The target is an acyl dehydratase from Alphaproteobacteria. The site spans its N-terminal segment, several strands with their adjoining loops, and a neighboring helical patch.

Target sequence: MQSDRPLALGPFRLRVDPARAAAYAQETGGDGASVPLAYPAIWLAEPSLFSAVRDLCDQRDVVPVHESQSFSYDAPLVAGESYDLSVTMSSEETPPRLTMIGTVATPQGEPCARIETILRLVPRAGFGSAS

Starting antibody Fv: VH: EVQLVESGGGLVQPGGSLRLSCAASGFIISYFNMNWVRQAPGKGLEWVGQIAPRTAGGTTHYAESVKGRFTISRDDSKNSLYLQMNSLKTEDTAVYYCAREPNRLVNLEWYWGQGTTVTVSS VL: DIVMTQTPLSLSVTPGQPASISCKSSQSLLNLLGLDMLNWVLQKPGQSPQRLIYEASKRDSGVPDRFSGSGSGTDFTLKISRVEAEDVGVYYCMQDLRNLTFGQGTKLEIK

Here is the predicted structure of the unmutated complex.
Amino acid sequence: MQSDRPLALGPFRLRVDPARAAAYAQETGGDGASVPLAYPAIWLAEPSLFSAVRDLCDQRDVVPVHESQSFSYDAPLVAGESYDLSVTMSSEETPPRLTMIGTVATPQGEPCARIETILRLVPRAGFGSAS
Amino acid sequence: EVQLVESGGGLVQPGGSLRLSCAASGFIISYFNMNWVRQAPGKGLEWVGQIAPRTAGGTTHYAESVKGRFTISRDDSKNSLYLQMNSLKTEDTAVYYCAREPNRLVNLEWYWGQGTTVTVSS
Amino acid sequence: DIVMTQTPLSLSVTPGQPASISCKSSQSLLNLLGLDMLNWVLQKPGQSPQRLIYEASKRDSGVPDRFSGSGSGTDFTLKISRVEAEDVGVYYCMQDLRNLTFGQGTKLEIK
Repeated sequence: MQSDRPLALGPFRLRVDPARAAAYAQETGGDGASVPLAYPAIWLAEPSLFSAVRDLCDQRDVVPVHESQSFSYDAPLVAGESYDLSVTMSSEETPPRLTMIGTVATPQGEPCARIETILRLVPRAGFGSAS
Repeated sequence: EVQLVESGGGLVQPGGSLRLSCAASGFIISYFNMNWVRQAPGKGLEWVGQIAPRTAGGTTHYAESVKGRFTISRDDSKNSLYLQMNSLKTEDTAVYYCAREPNRLVNLEWYWGQGTTVTVSS
Repeated sequence: DIVMTQTPLSLSVTPGQPASISCKSSQSLLNLLGLDMLNWVLQKPGQSPQRLIYEASKRDSGVPDRFSGSGSGTDFTLKISRVEAEDVGVYYCMQDLRNLTFGQGTKLEIK
């Protein structure tokens, strides 16, 4: 059976905040001079993307639970620089999962990084209360 | 300003080949599903094929009527989309549009070029 | 490929009267995220197509509320509550669940 098309989202123009990158580097034991490799995960929590995921999950009466996240880089991110984040979302039923693939590129379109986030979709009824 | 400019149309004999180009400006073509859609004289819209965004692996898909004969490609350095048409038939006669498909969460329109005309005739 | 079948193929409507266009798909357009991947597109004479409705019932920005979409799964309807002269053109349903396919089109004319 042919799979459904992944849903394409973005691009979102986002800046690496130097102060946030430095703080994140301290939290993870870095030297504070380079942007942590996991920094783009902050961007997947970007309010417009997060609310859309929540709305889709509410329509299906499920709760997204973080299962895995991975990063790969073609070029490092630079503090203070802006990038374009493009995302595709796809889902599967067995087990129920939402996969988000993010591509980070320069404003000129040159790829820098790829982020993969997998969320397990758990029925809300399994948690009891609707509140 | 978003622009899509098709070129390369013309008159060709059955069995011939033609390559259409679509130059994009005002946006980065690899972020979007890009489509070729055609309209035969006096007929409705017919999807020809697409190339997916880089995030989705840049995969191509084709209408059954053109599969094996047409090839879609993208040159990111030139911000351009191409349609290579081989083994052309008279039923391929149409205006061919390059179209940018909107992404979710960003309220972008379908954007259509002006079209380029392909006539396949003896 | 998913076959999209529109009825009627043409409509002639007195201004101010309602119009209704039906679209049936050969398989469900409901995706795994619970969205109906059905669009309504209008091509006015001499113009490029423009999308009116997406996800079966959501209006694009600037589309008047006299246009409404309904249905789910395989059966969808576009309604125009009061047809105006500027509504003339060809209406297509189009699915974006899989490889894009269009209905045959419904030509709307004013009596």

Every structure was computed, and every verdict on binding came from a prediction rather than a measurement. Residues are numbered sequentially along each chain, not by an antibody convention. Each mutant was made from, and compared with, the best design so far, called the parent.

The first mutant combined heavy-chain T55->I + light-chain R98->Q. The threonine lay against target T88, I101 and T103, hydrogen-bonding to the last; the arginine contacted target Q2 and S3 and formed a salt bridge with D4. The pair was disfavored by the calculation. Isoleucine touched more of the strands but lost the hydrogen bond, while glutamine reduced the salt bridge to a hydrogen bond. Either loss could have been responsible.

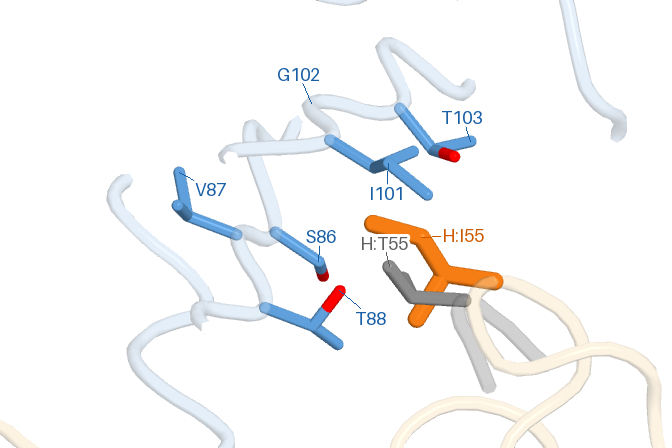
Heavy-chain T55->I is shown near target T88, I101 and T103, with the old side chain gray, the new one orange and target residues blue. In every panel, a dashed line is a polar contact in that particular model; the discussion ignores those that don't recur across predictions.

Light-chain N31->F replaced a residue that only grazed target D4 and L7. It was predicted to diminish binding greatly. No reliable complex emerged, though a plausible explanation is that the ring lacked room.

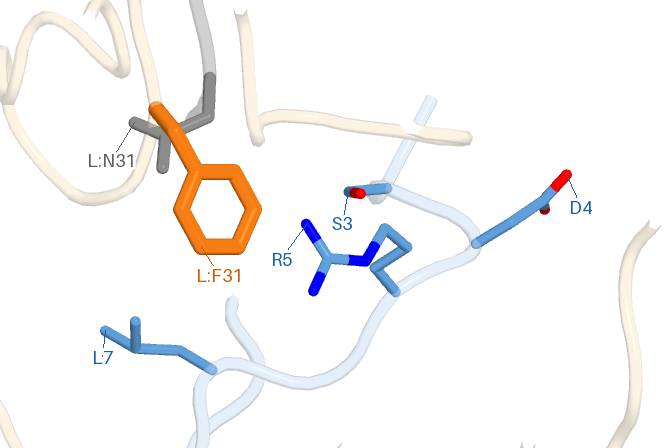
Light-chain N31->F is shown with target S3, D4, R5 and L7.

Heavy-chain I28->Y altered a CDR-H1 residue resting on target Q108 and G109. This mutant was a far poorer predicted binder and could not be placed with confidence. That target loop may accommodate an aliphatic side chain more easily than a large aromatic one.

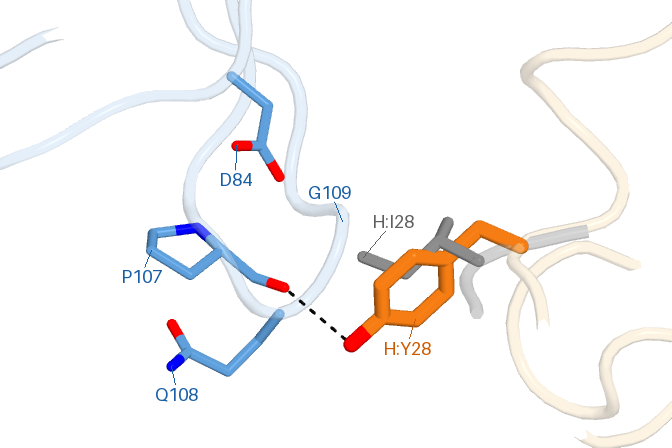
Heavy-chain I28->Y appears beside target P107, Q108 and G109.

In heavy-chain Q50->H + light-chain L35->F, the original glutamine hydrogen-bonded to target R5, and the leucine touched target L56. The calculation strongly disfavored the pair. With no dependable model, and neither mutation tested alone, the cause remained unresolved.

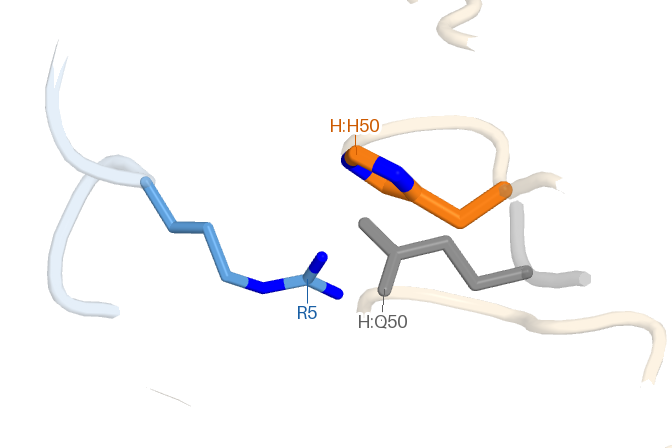
Heavy-chain Q50->H is shown with target R5.

Heavy-chain Y31->F changed a tyrosine that lay against target P11 and D84 and hydrogen-bonded to D84 and the T106 backbone. The mutation was predicted to be very harmful, and the binding orientation became uncertain. Because phenylalanine lacks only the hydroxyl, that group's hydrogen bonds were probably important.

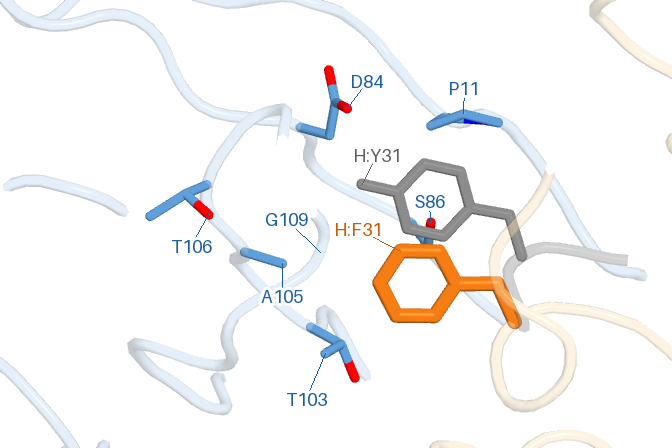
Heavy-chain Y31->F appears among target P11, D84 and T106.

Heavy-chain T55->N + light-chain L100->I replaced the threonine on target T88, I101 and T103, along with a leucine that brushed target R5. This mutant was a better predicted binder and became the parent. Asparagine traded the threonine's contacts for a hydrogen bond to the target S86 backbone, while isoleucine still only brushed R5. The new bond may have helped, although the two mutations were not separated.

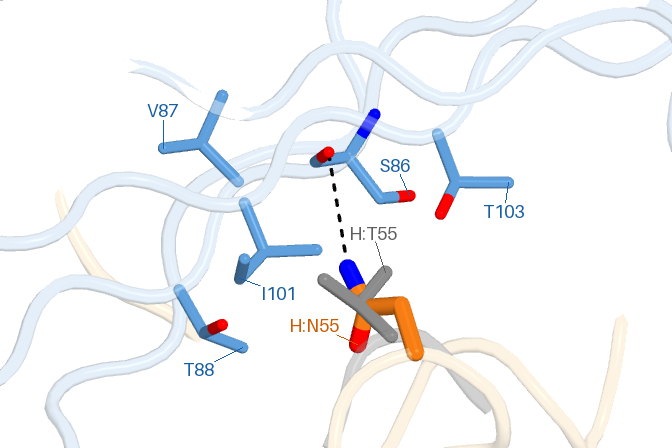
Heavy-chain T55->N is shown with target S86, T88, I101 and T103.

Heavy-chain R54->F exchanged a CDR-H2 arginine that, in this parent, rested on target P111. It was strongly disfavored by the calculation. Phenylalanine kept that contact and added target T103, so the contacts offered little explanation. A flexible, polar side chain may suit this position better.

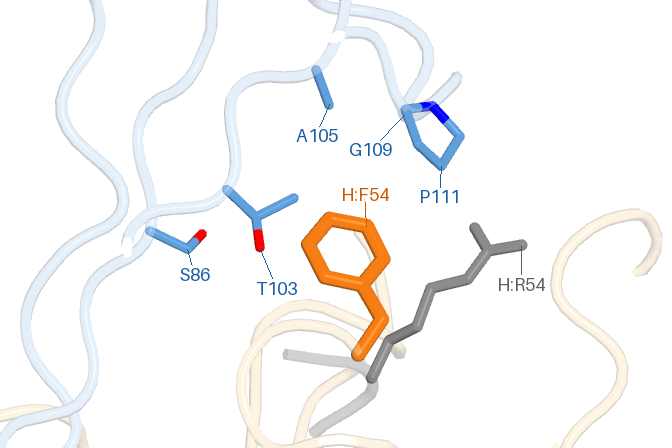
Heavy-chain R54->F appears near target T103, G109 and P111.

Heavy-chain R54->E + light-chain L97->N changed the same arginine and a leucine that touched target D4 and shared a backbone hydrogen bond with R5. Together they were predicted to diminish binding sharply, and no trustworthy complex was obtained. Charge reversal, loss of leucine packing, or both could have contributed.

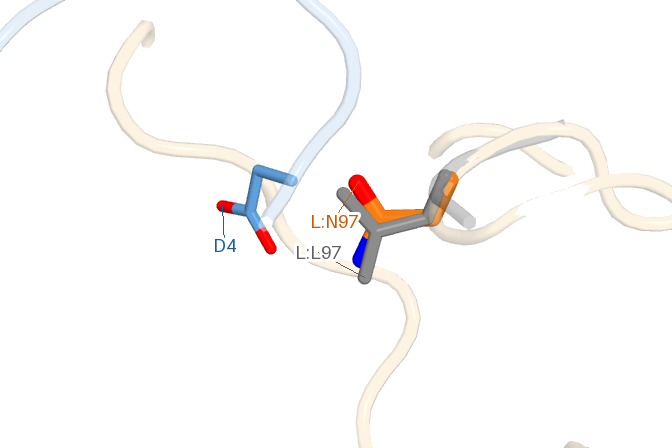
Light-chain L97->N is shown beside target D4, with the mutant laid onto the parent's pose.

In heavy-chain R104->Y + light-chain N99->D, both original residues hydrogen-bonded through their backbones, the arginine to target A8 and G10 and the asparagine to target Q2. The pair was predicted to be harmless but offered no clear gain, so the parent was retained. Tyrosine preserved both bonds and touched target L7 and L9, while aspartate still bonded to Q2. Reliance on the main chain may explain this tolerance.

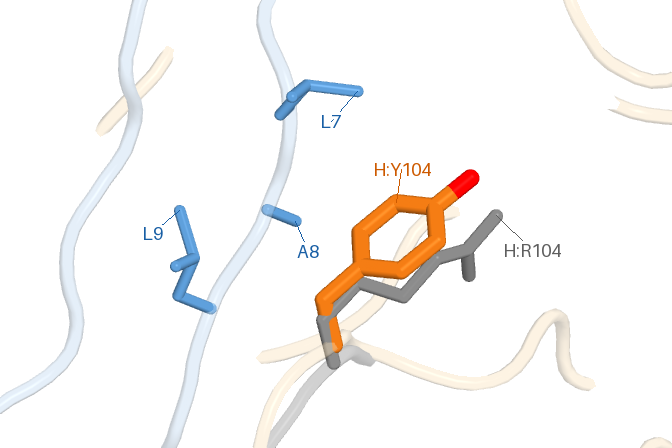
Heavy-chain R104->Y appears alongside target L7, A8 and L9.

Heavy-chain N103->T altered a CDR-H3 residue that lay along target A8, L9 and G10 and hydrogen-bonded to the G10 backbone. Predicted to boost binding, it was carried forward. Threonine kept these contacts, and heavy-chain N107 gained a bond to the G10 backbone as heavy-chain R104 lost one. The compact, branched side chain may have seated the loop more favorably.

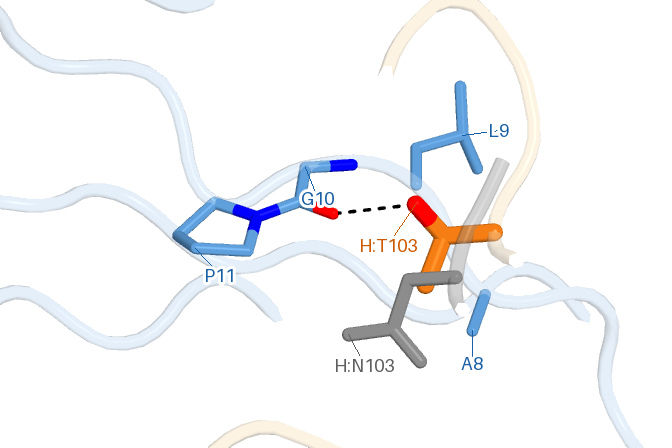
Heavy-chain N103->T is shown with target A8, L9, G10 and P11.

Heavy-chain T103->L then replaced that threonine, with its packing on target A8 through G10 and its bond to G10. The result was a much poorer predicted binder. Leucine lost the hydrogen bond and the L9 contact, and other heavy-chain contacts with target G10, P11 and F12 disappeared. Since asparagine and threonine both made the bond, the position appeared to need a small polar side chain.

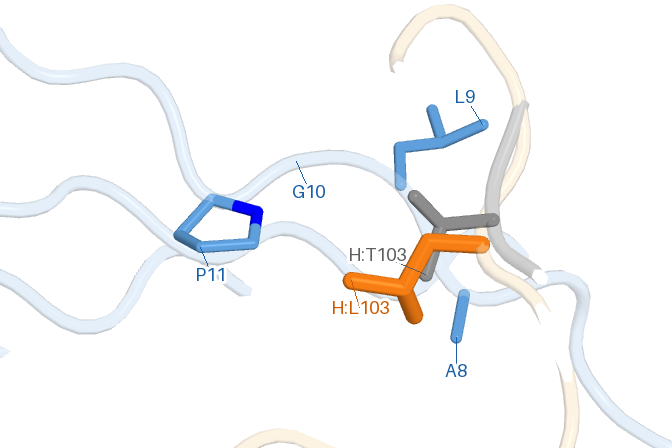
Heavy-chain T103->L is shown with target A8, L9, G10 and P11.

Heavy-chain Y31->W changed the tyrosine that now touched target P11, D84 and A105 and still bonded to D84 and T106. The calculation disfavored it heavily. Tryptophan retained the packing and reached target S86, but made neither hydrogen bond. As with phenylalanine, an aromatic ring alone seemed insufficient.

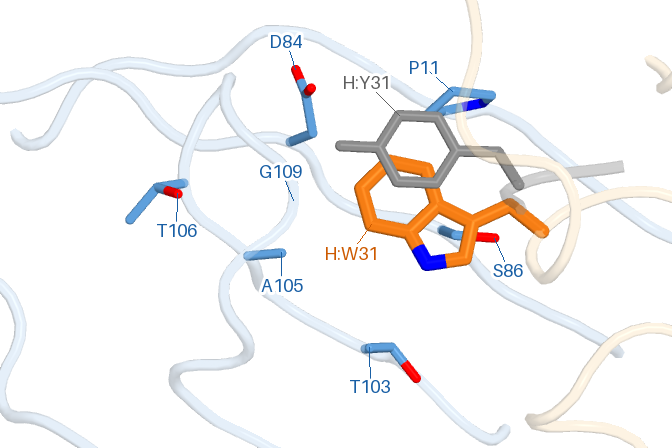
Heavy-chain Y31->W appears among target P11, D84, S86, A105 and T106.

Light-chain D96->Y replaced a CDR-L3 residue whose backbone hydrogen-bonded to target R5. This was predicted to be harmful. The bond survived, but light-chain L32 lost contacts with target D4 and S91 while gaining L56 and M89. The bulky ring may have displaced the neighboring loop, or the negative charge near R5 may have mattered.

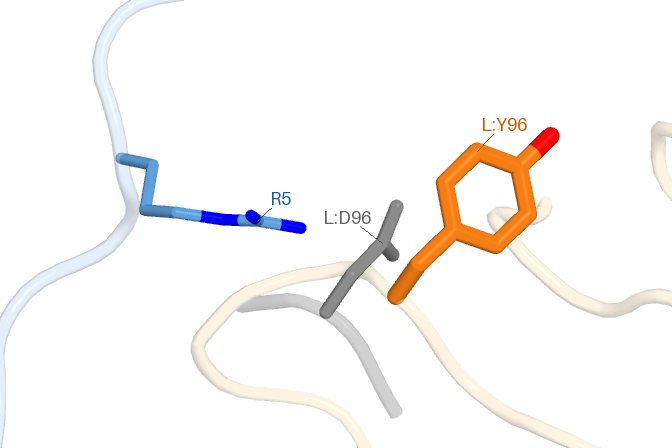
Light-chain D96->Y is shown beside target R5.

Heavy-chain P53->N changed a CDR-H2 proline with no consistent target contact. It was predicted to be helpful and was kept. Asparagine itself only skimmed target A8 and T88, but heavy-chain R54 gained a bond to the target G109 backbone, and heavy-chain N55 settled against target S86 and I101. Removing proline's constraint probably let the loop fit better, outweighing losses such as the bond from heavy-chain Q50 to target R5.

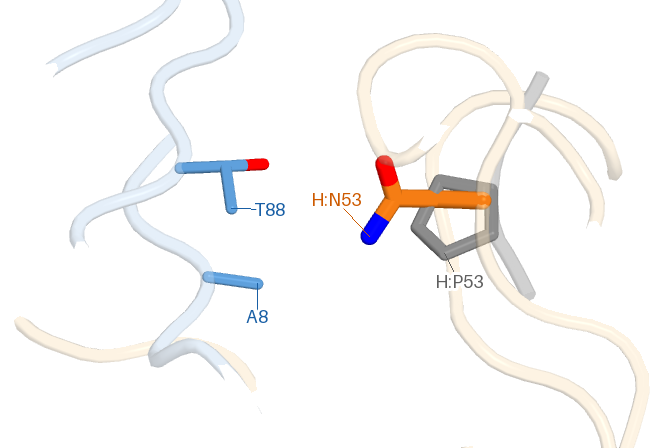
Heavy-chain P53->N appears near target A8 and T88.

The best design overall carried heavy-chain P53->N + heavy-chain T55->N + heavy-chain N103->T + light-chain L100->I. It was a far better predicted binder than the start, with a confidently modelled interface.

Final sequence: VH: EVQLVESGGGLVQPGGSLRLSCAASGFIISYFNMNWVRQAPGKGLEWVGQIANRNAGGTTHYAESVKGRFTISRDDSKNSLYLQMNSLKTEDTAVYYCAREPTRLVNLEWYWGQGTTVTVSS VL: DIVMTQTPLSLSVTPGQPASISCKSSQSLLNLLGLDMLNWVLQKPGQSPQRLIYEASKRDSGVPDRFSGSGSGTDFTLKISRVEAEDVGVYYCMQDLRNITFGQGTKLEIK

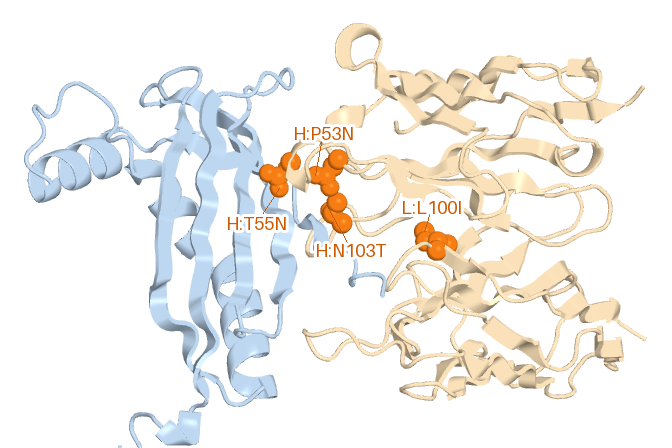
The final complex is shown with the target pale blue, the antibody pale orange and side chains that differ from the start as orange spheres.

Against this target, the predictions favored well-placed polar groups over added bulk. On the heavy chain, they preferred tyrosine at 31 to bond with target D84 and T106, threonine at 103 to bond with target G10, isoleucine at 28, and arginine at 54. Asparagine was preferred to proline at 53. Asparagine at 55, though never tested alone, ended up hydrogen-bonded to target T88, I101 and T103.

The favored model also held the target's N-terminal segment through backbone bonds from heavy-chain R104 and light-chain L97, and through salt bridges from heavy-chain E101 to target R5 and light-chain R98 to target D4. Aliphatic side chains covered the hydrophobic surface, with heavy-chain L105 and V106 on target F12 and light-chain L33 on target L7 and L56. The predictions argued against losing the hydroxyl at heavy-chain 31, placing leucine at heavy-chain 103, or introducing the aromatic rings tried at heavy-chain 28 and 54 and light-chain 31 and 96.